The target is UPF0200 protein APE_1753.1 from Aeropyrum.

Target sequence: MASPNRLIVAVTGLPGSGKSVVARIVAEELGLEVKVMGDVVREETVRRGLEPTPENVERVARMLREELGRAAVAKLLAERLEPGRSYVLDGLRSVEEAEVLARAGWRVFIIGVYAPRKQRLERLMRRRRSGETLWEVLELRDASNIELGVGEALALSDYLIVNTGSLEDLEFEARRAARVAICGGDP

Starting binder, a nanobody numbered sequentially along its chain: QVQLVESGGGSVQAGGSLRLSCAASGNISLIYYMGWFRQGPGKEREGVASIITSNGYTYYTDSVKGRFTISQDNAKNTIYLQMNSLKPEDTAMYFCAGLRDGDFGFLDPADYDYWGRGTQVTVSS

Backbone model:
Amino acid sequence: MASPNRLIVAVTGLPGSGKSVVARIVAEELGLEVKVMGDVVREETVRRGLEPTPENVERVARMLREELGRAAVAKLLAERLEPGRSYVLDGLRSVEEAEVLARAGWRVFIIGVYAPRKQRLERLMRRRRSGETLWEVLELRDASNIELGVGEALALSDYLIVNTGSLEDLEFEARRAARVAICGGDP
Amino acid sequence: QVQLVESGGGSVQAGGSLRLSCAASGNISLIYYMGWFRQGPGKEREGVASIITSNGYTYYTDSVKGRFTISQDNAKNTIYLQMNSLKPEDTAMYFCAGLRDGDFGFLDPADYDYWGRGTQVTVSS
Repeated sequence: MASPNRLIVAVTGLPGSGKSVVARIVAEELGLEVKVMGDVVREETVRRGLEPTPENVERVARMLREELGRAAVAKLLAERLEPGRSYVLDGLRSVEEAEVLARAGWRVFIIGVYAPRKQRLERLMRRRRSGETLWEVLELRDASNIELGVGEALALSDYLIVNTGSLEDLEFEARRAARVAICGGDP
Repeated sequence: QVQLVESGGGSVQAGGSLRLSCAASGNISLIYYMGWFRQGPGKEREGVASIITSNGYTYYTDSVKGRFTISQDNAKNTIYLQMNSLKPEDTAMYFCAGLRDGDFGFLDPADYDYWGRGTQVTVSS
């Protein structure tokens, strides 16, 4: 039986916000496959003969925008997704990407995941970053994501999770957001 | 809450082979990437190989390409590192690592959240 409303639950947020945890929990709750937006770029980086370092991945993302426009990664993803299936997308970077997926036939529901910069820095410090100051790395990643459009995607999200509590609080809110995505947000 | 346990290390002569295993347990459904890292005497920890758990995509540092193979068995929550044509330069403590953030993490040890205690690989000439 084909679904008349193909759903993408797109999760967006700055690094360290908890967006990947939310994406996994939403996918578990809804029984959906997770697609990671950054994996499309990482695969393309390797296909172009480059080591998939953060710098090279950002460089290839910019090259893709020059070649295919601002929503290039979403265009590549739309070509790779199976028609008639629903997905969770981890790492939506702009509202333009959501619009590309919508024009390709999916109903897109955006979950924003916000956490304060200090809290995100604290989470990243536990990773014991080598050879770099942690706030400089976070500032570079934030600047890149904001340039791509994450700030606007957060502001225009259909559901916003403010991640200032425990992991258990985040998991509870993610399951609630998943239920809203299939029950309450359908036009 | 995630535990990673490496095994399979040991001593071998140059040209030999070893297979490392890393068994993951605990709240492992949140792990996006797993990888192998190594630290030689007096050196910083460096990436060797990584795998995206959902689709099996792999990456290798240049010095091990063609000699090492990372693989996974998701039914056993285990990744492997098959190390062939071993060289004395491969002597190091080898660590398994896991990452729950989908943004980055192929071979940068600073990005990984969970670490095993390591297993020693010694390659004699």

All structures and binding effects here are computed, and only experiments could confirm them.

Problem: What does p.Ile31Gln+p.Asp101Val, in CDR1 and CDR3, do to the starting binder?

Solution: Predicted affinity decreases. Neither the start nor this variant has a reliable modelled position on the target, so no contacts can explain the difference. The start remains the incumbent, the best design so far.

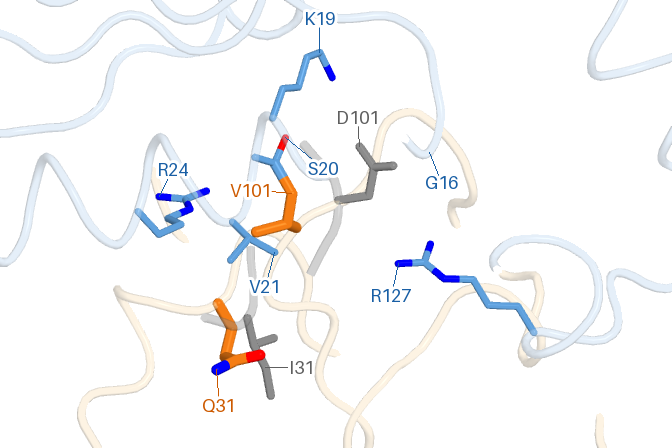
The p.Ile31Gln+p.Asp101Val substitutions near target Lys19, Ser20 and Arg24, with old side chains gray, new ones orange and target residues blue. The close-ups each come from a single predicted structure, whose polar contacts are dashed; the description keeps to bonds found in a majority of the models.

Problem: How does p.Tyr57Ile in CDR2 compare with the incumbent?

Solution: Computed binding goes up sharply, and this variant becomes the incumbent. The binder now docks convincingly, with Ile57 against target Glu43 and Val46, both helical, and Pro52 in a loop. A compact, branched hydrocarbon probably suits this largely nonpolar patch better than a long phenolic side chain.

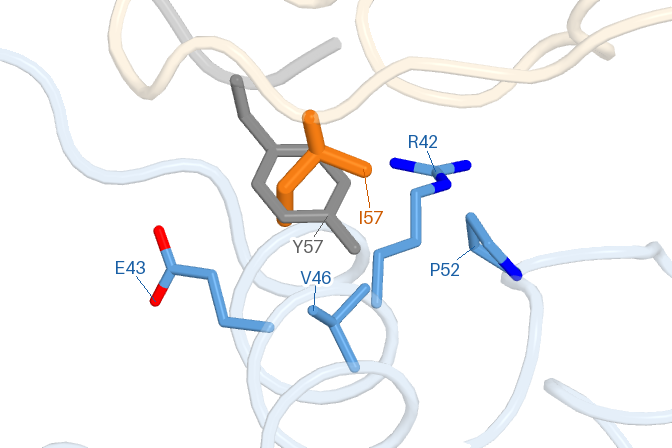
The p.Tyr57Ile substitution beside target Glu43, Val46 and Pro52.

Problem: What follows from p.Tyr32Phe+p.Ala110Glu, in CDR1 and CDR3?

Solution: Predicted affinity is much lower, and the docking becomes uncertain. In the incumbent, Tyr32 hydrogen-bonds to target Arg24 and Asp90 and rests against both and Val36, while Ala110 touches target Arg128. Phenylalanine lacks the hydroxyl, and glutamate adds bulk and charge, so either could be responsible.

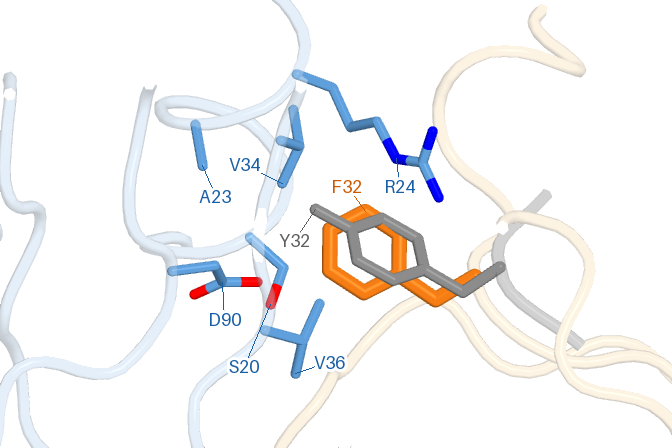
The p.Tyr32Phe substitution near target Arg24, Val36 and Asp90.

Problem: What is the effect of p.Asp113Trp in CDR3?

Solution: The variant is less likely to bind, by the model. Asp113 forms a salt bridge with target Arg127, whereas tryptophan lies against target Gly18, Val21 and Leu167 in a shifted pose. Binder Tyr32, Ile52 and Ile57 lose their packing with target Asp90, Asp39 and Glu43, respectively, and binder Arg100 nears the like-charged target Arg42. The new contacts apparently cannot repay these costs.

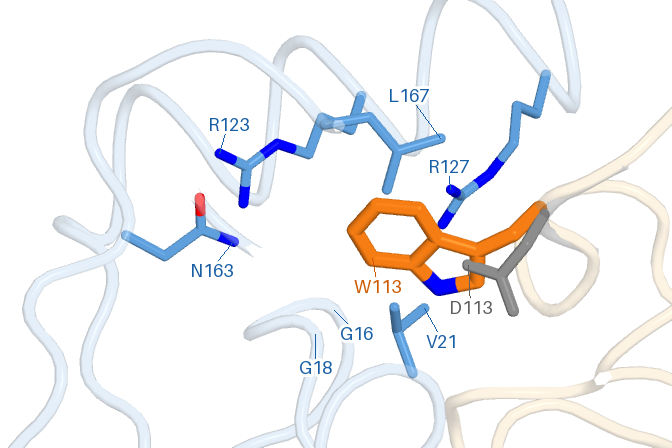
The p.Asp113Trp substitution near target Val21, Arg127 and Leu167, with the old binder laid onto the new pose.

Problem: How does the binder respond to p.Tyr32Lys in CDR1?

Solution: Computed binding goes down steeply, leaving no dependable pose. Lysine could in principle pair with target Asp90, but it would also bring positive charge near target Arg24 and remove the ring that covers Val36. The site seems to need more than a partner for its acid.

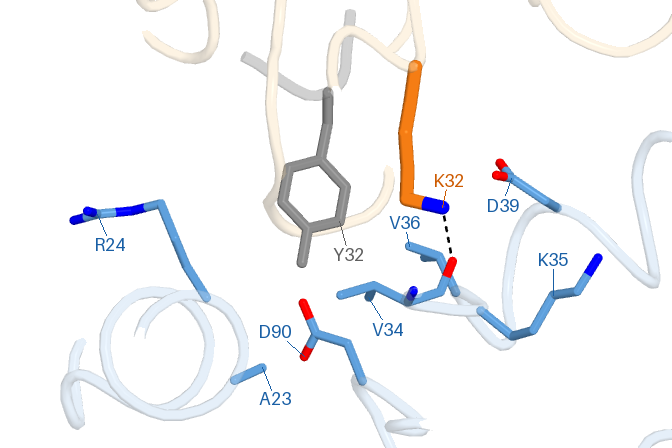
The p.Tyr32Lys substitution near target Arg24, Val36 and Asp90.

Problem: What happens with p.Asp101Gln in CDR3?

Solution: Predicted affinity decreases greatly, and the model no longer places the binder with confidence. Asp101 only grazes target Lys19, Ser20 and Arg127, so its contacts hardly explain so large an effect. Its negative charge may help in these basic surroundings.

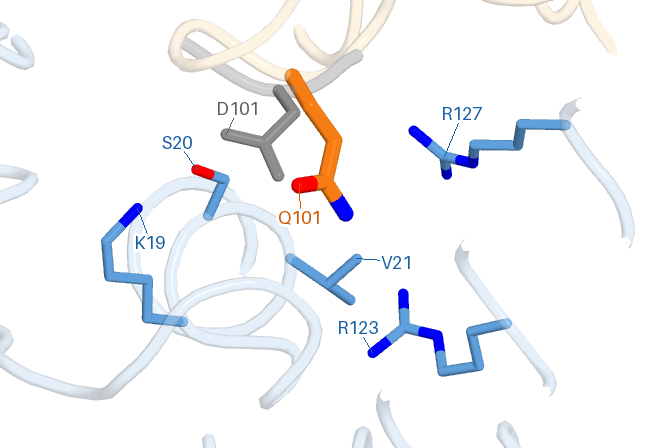
The p.Asp101Gln substitution near target Lys19, Ser20 and Arg127.

Problem: What does p.Tyr59Leu in CDR2 do?

Solution: Predicted affinity is higher, and the substitution is carried forward. Tyrosine touches only Thr53 in the target loop, while leucine meets Pro52 as well, suggesting a closer nonpolar fit. Elsewhere, binder Tyr33 settles against target Asp39, and binder Asp101 against target Ser20.

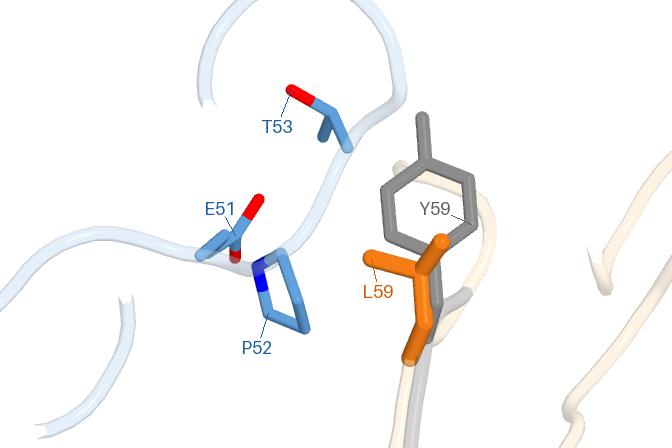
The p.Tyr59Leu substitution beside target Pro52 and Thr53.

Problem: How does p.Gly105Glu+p.Asp111Phe, both in CDR3, fare?

Solution: Predicted affinity increases substantially, making this the incumbent. Gly105 has no lasting contact, but glutamate reaches target Pro54 and forms a salt bridge with Arg141. Position 111 trades a backbone hydrogen bond to target Arg127 for glancing contact with Leu124, Arg127 and Arg141.

Binder Tyr32 also gains a hydrogen bond to the target's Ser20 backbone, while binder Phe104 loses packing with those arginines and binder Asp101 with Ser20. The salt bridge is a plausible contributor, but the substitutions arrive together and neither can take the credit.

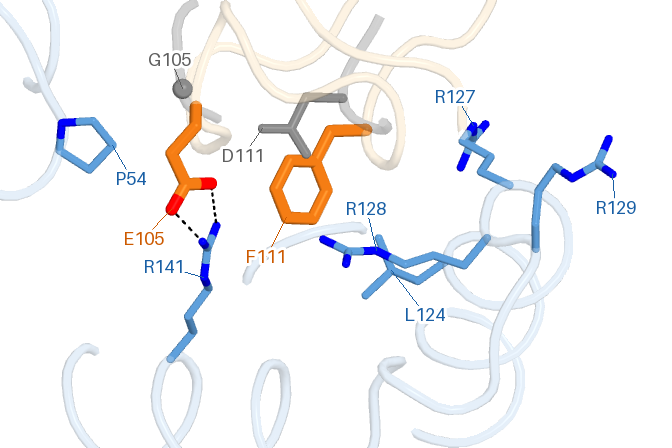
The p.Gly105Glu+p.Asp111Phe substitutions near target Pro54, Arg127 and Arg141.

Problem: What comes of p.Tyr32Trp in CDR1?

Solution: Computed binding goes down. Tryptophan keeps tyrosine's packing with target Arg24, Val34 and Val36 and makes a hydrogen bond to Asp39, but gives up the bonds to Asp90 and the Ser20 backbone. Binder Gly102 gains a backbone bond to target Arg42. An aromatic ring alone seems insufficient, and the placement of its polar group probably matters.

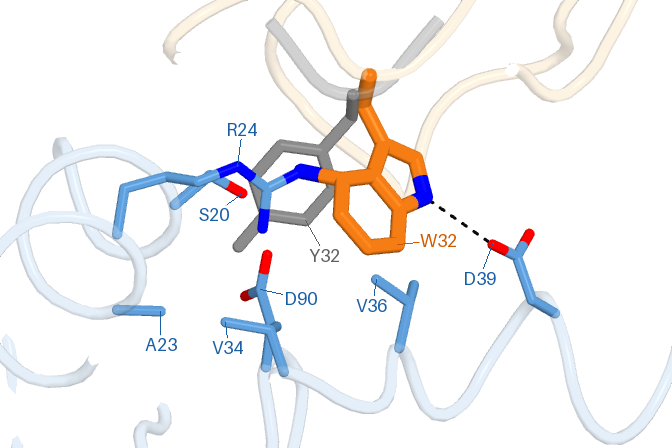
The p.Tyr32Trp substitution among target Ser20, Arg24, Asp39 and Asp90.

Problem: How does p.Leu59Gly+p.Phe104Leu, in CDR2 and CDR3, compare?

Solution: By the model, this variant is far less likely to bind. Glycine abandons leucine's contact with target Pro52 and Thr53. Phe104 lies against target Pro15 and Leu124 and makes a backbone hydrogen bond to Arg42, whereas Leu104 merely brushes Arg42, Leu124 and Arg141. The salt bridge from binder Glu105 also disappears. Both substitutions shrink a hydrophobic side chain, and their shares of the loss are unknown.

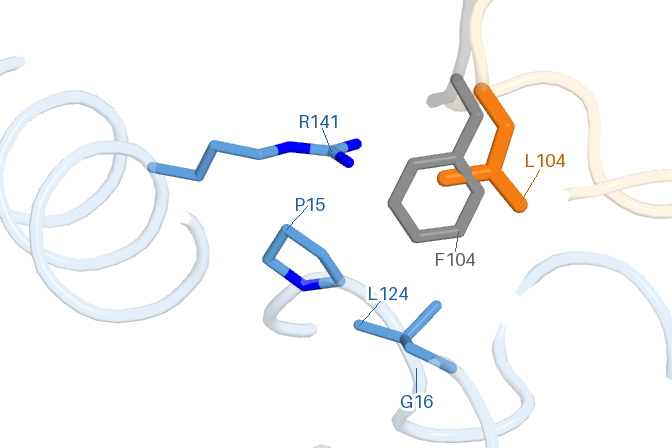
The p.Phe104Leu substitution near target Pro15 and Leu124.

Problem: What does p.Ile57Tyr+p.Phe111Asp, restoring starting residues in CDR2 and CDR3, do?

Solution: Predicted affinity is far lower, with no trustworthy docking. The variant gives up Ile57, which fits against target Glu43, Val46 and Pro52, and the lightly touching Phe111. The earlier single substitution at 57 makes tyrosine the stronger suspect, though position 111 may contribute.

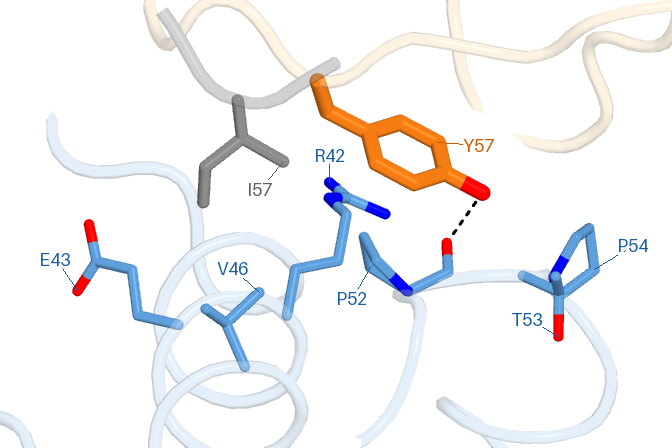
The p.Ile57Tyr substitution near target Glu43, Val46 and Pro52.

Problem: What results from p.Tyr32Phe+p.Phe111Asp, in CDR1 and CDR3?

Solution: Computed binding goes down markedly. Phe32 still meets target Arg24 and Val36 but loses tyrosine's hydrogen bonds to Ser20 and Asp90. Asp111 recovers its backbone bond to target Arg127, while the salt bridge between binder Glu105 and target Arg141 breaks. The result fits a role for the tyrosine hydroxyl without isolating it.

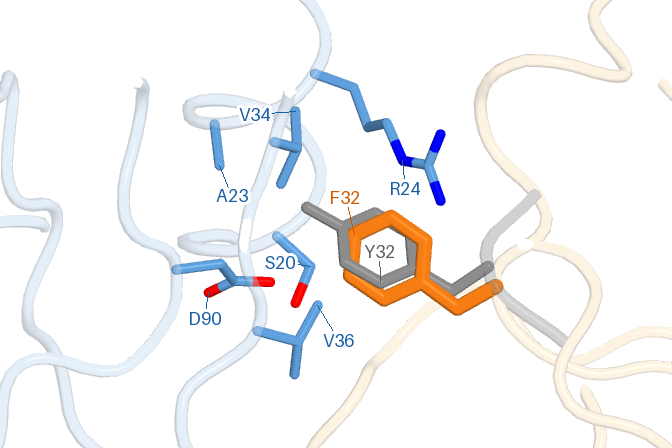
The p.Tyr32Phe substitution among target Ser20, Arg24, Val36 and Asp90.

Problem: What does p.Leu59Tyr in CDR2 do to the incumbent?

Solution: Predicted affinity decreases strongly. Tyrosine again touches target Thr53 but misses Pro52, and binder Tyr32 loses its bond to the target's Ser20 backbone. New contacts from binder Gly102 and Phe104 apparently do not compensate. Leucine is thus favored over tyrosine in both backgrounds tested.

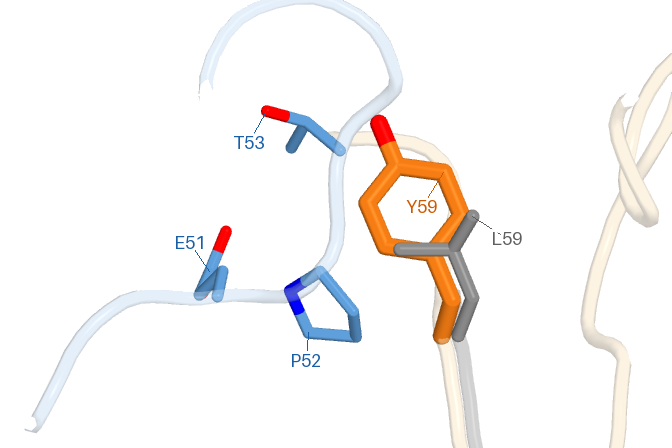
The p.Leu59Tyr substitution beside target Pro52 and Thr53.

Problem: What is the outcome of p.Asp108Trp in CDR3?

Solution: The model makes this variant much less likely to bind. Asp108 has no persistent target contact, and tryptophan adds one with Val137. However, the binder's framework Arg45 comes close to target Arg129. Repulsion there, or a disturbed CDR3 shape, may outweigh the extra packing.

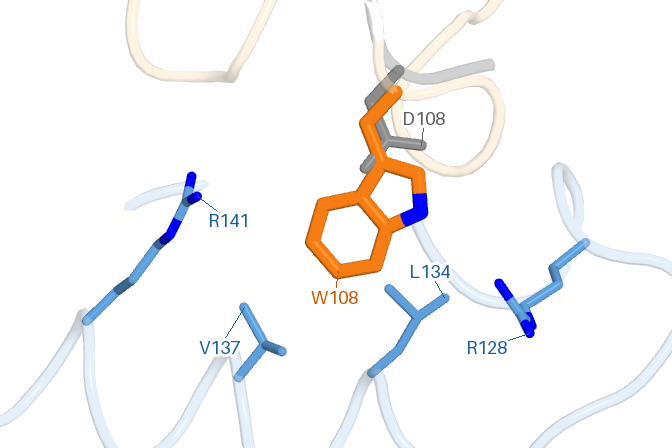
The p.Asp108Trp substitution near target Arg128 and Val137.

Problem: How does p.Phe104Asp+p.Glu105Leu in CDR3 fare?

Solution: Predicted affinity is considerably lower. Asp104 forms salt bridges with target Arg127 and Arg141 but gives up phenylalanine's packing on Pro15 and Leu124. Leu105 keeps the contact with target Pro54 and loses the bridge to Arg141. The order of hydrophobic and acidic residues seems to matter, since new ion pairs do not rescue this swap.

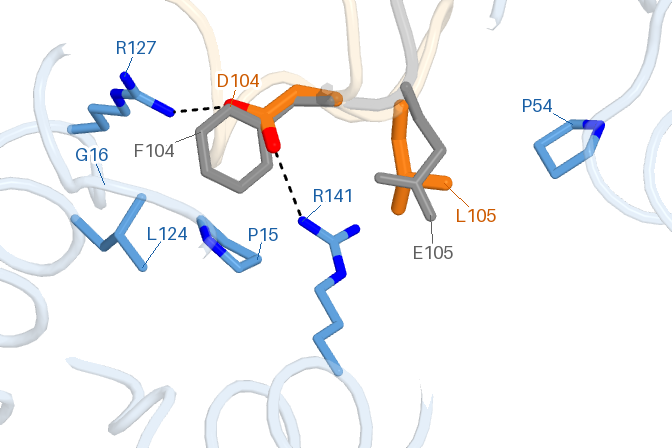
The p.Phe104Asp+p.Glu105Leu substitutions near target Pro15, Pro54, Arg127 and Arg141.

Problem: What happens with p.Ile57Met in CDR2?

Solution: Computed binding goes down by a wide margin. Methionine keeps isoleucine's contacts with target Glu43, Val46 and Pro52 and also reaches Arg42, which loses packing with binder Ile52 and gains a backbone bond from binder Gly102. These changes say little about why the drop is so large. A short, less flexible side chain may simply fit better.

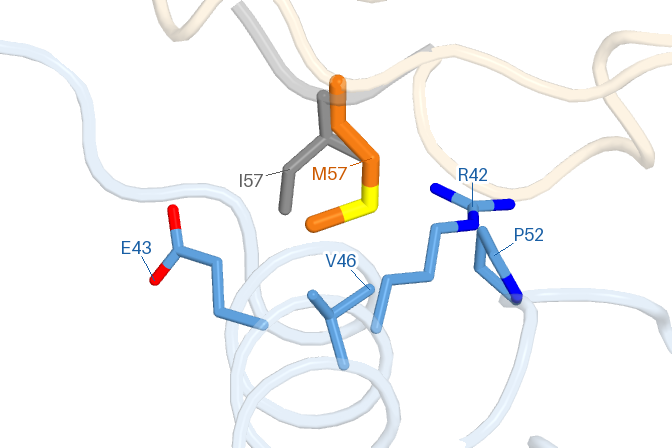
The p.Ile57Met substitution beside target Arg42, Glu43, Val46 and Pro52.

Problem: What is the effect of p.Asp108Glu in CDR3?

Solution: Predicted affinity is essentially unchanged, and the incumbent stays. Neither acid makes lasting contact with the target, so a slightly longer side chain with the same charge appears to be tolerated.

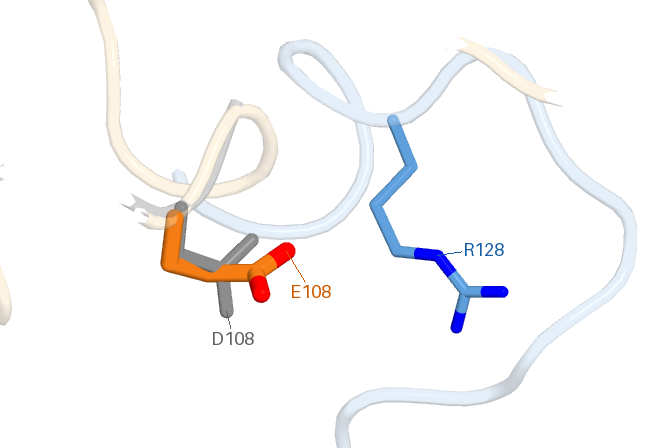
The p.Asp108Glu substitution near target Arg128.

The best design overall carries p.Tyr57Ile+p.Tyr59Leu+p.Gly105Glu+p.Asp111Phe. It has a confidently modelled interface and a far higher predicted affinity than the start.

Final sequence: QVQLVESGGGSVQAGGSLRLSCAASGNISLIYYMGWFRQGPGKEREGVASIITSNGITLYTDSVKGRFTISQDNAKNTIYLQMNSLKPEDTAMYFCAGLRDGDFEFLDPAFYDYWGRGTQVTVSS

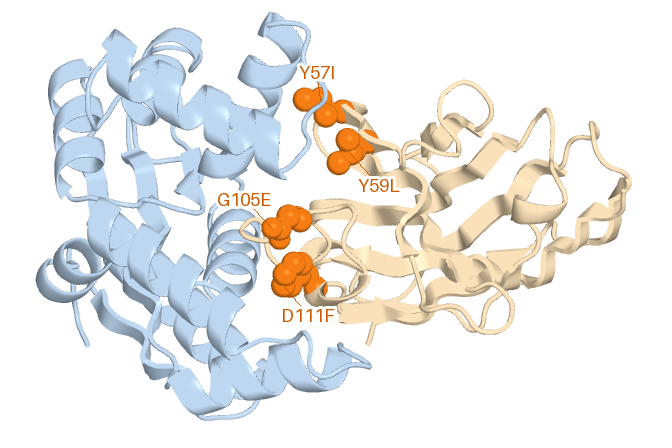
The whole final complex, with the target pale blue, the binder pale orange and side chains that differ from the start as orange spheres.

Against this target, the predictions favor compact aliphatic side chains in CDR2: Ile57 on target Val46 and Pro52, and Leu59 on Pro52 and Thr53. In CDR1 they favor Tyr32, which combines packing on target Arg24, Val34 and Val36 with hydrogen bonds to Ser20 and Asp90. Binder Tyr33 and Asn55, never varied, add hydrogen bonds to the target helix bearing Asp39, Arg42 and Glu43.

In CDR3, the favored pattern is an aromatic Phe104 on target Pro15 and Leu124, surrounded by acids: Asp101 at target Ser20, Asp103 at Lys19, Glu105 at Arg141 and Asp113 at Arg127. Phe111 accompanies the best design, though its own contribution is unresolved, and position 108 accepts either acid.

The predictions argue against tyrosine or methionine at binder position 57, tyrosine at 59, lysine or tryptophan at 32, glutamine at 101, and tryptophan at 108 or 113. They also discourage changes that bring a binder arginine close to one of the target's, or that gain a new contact at the expense of established ones.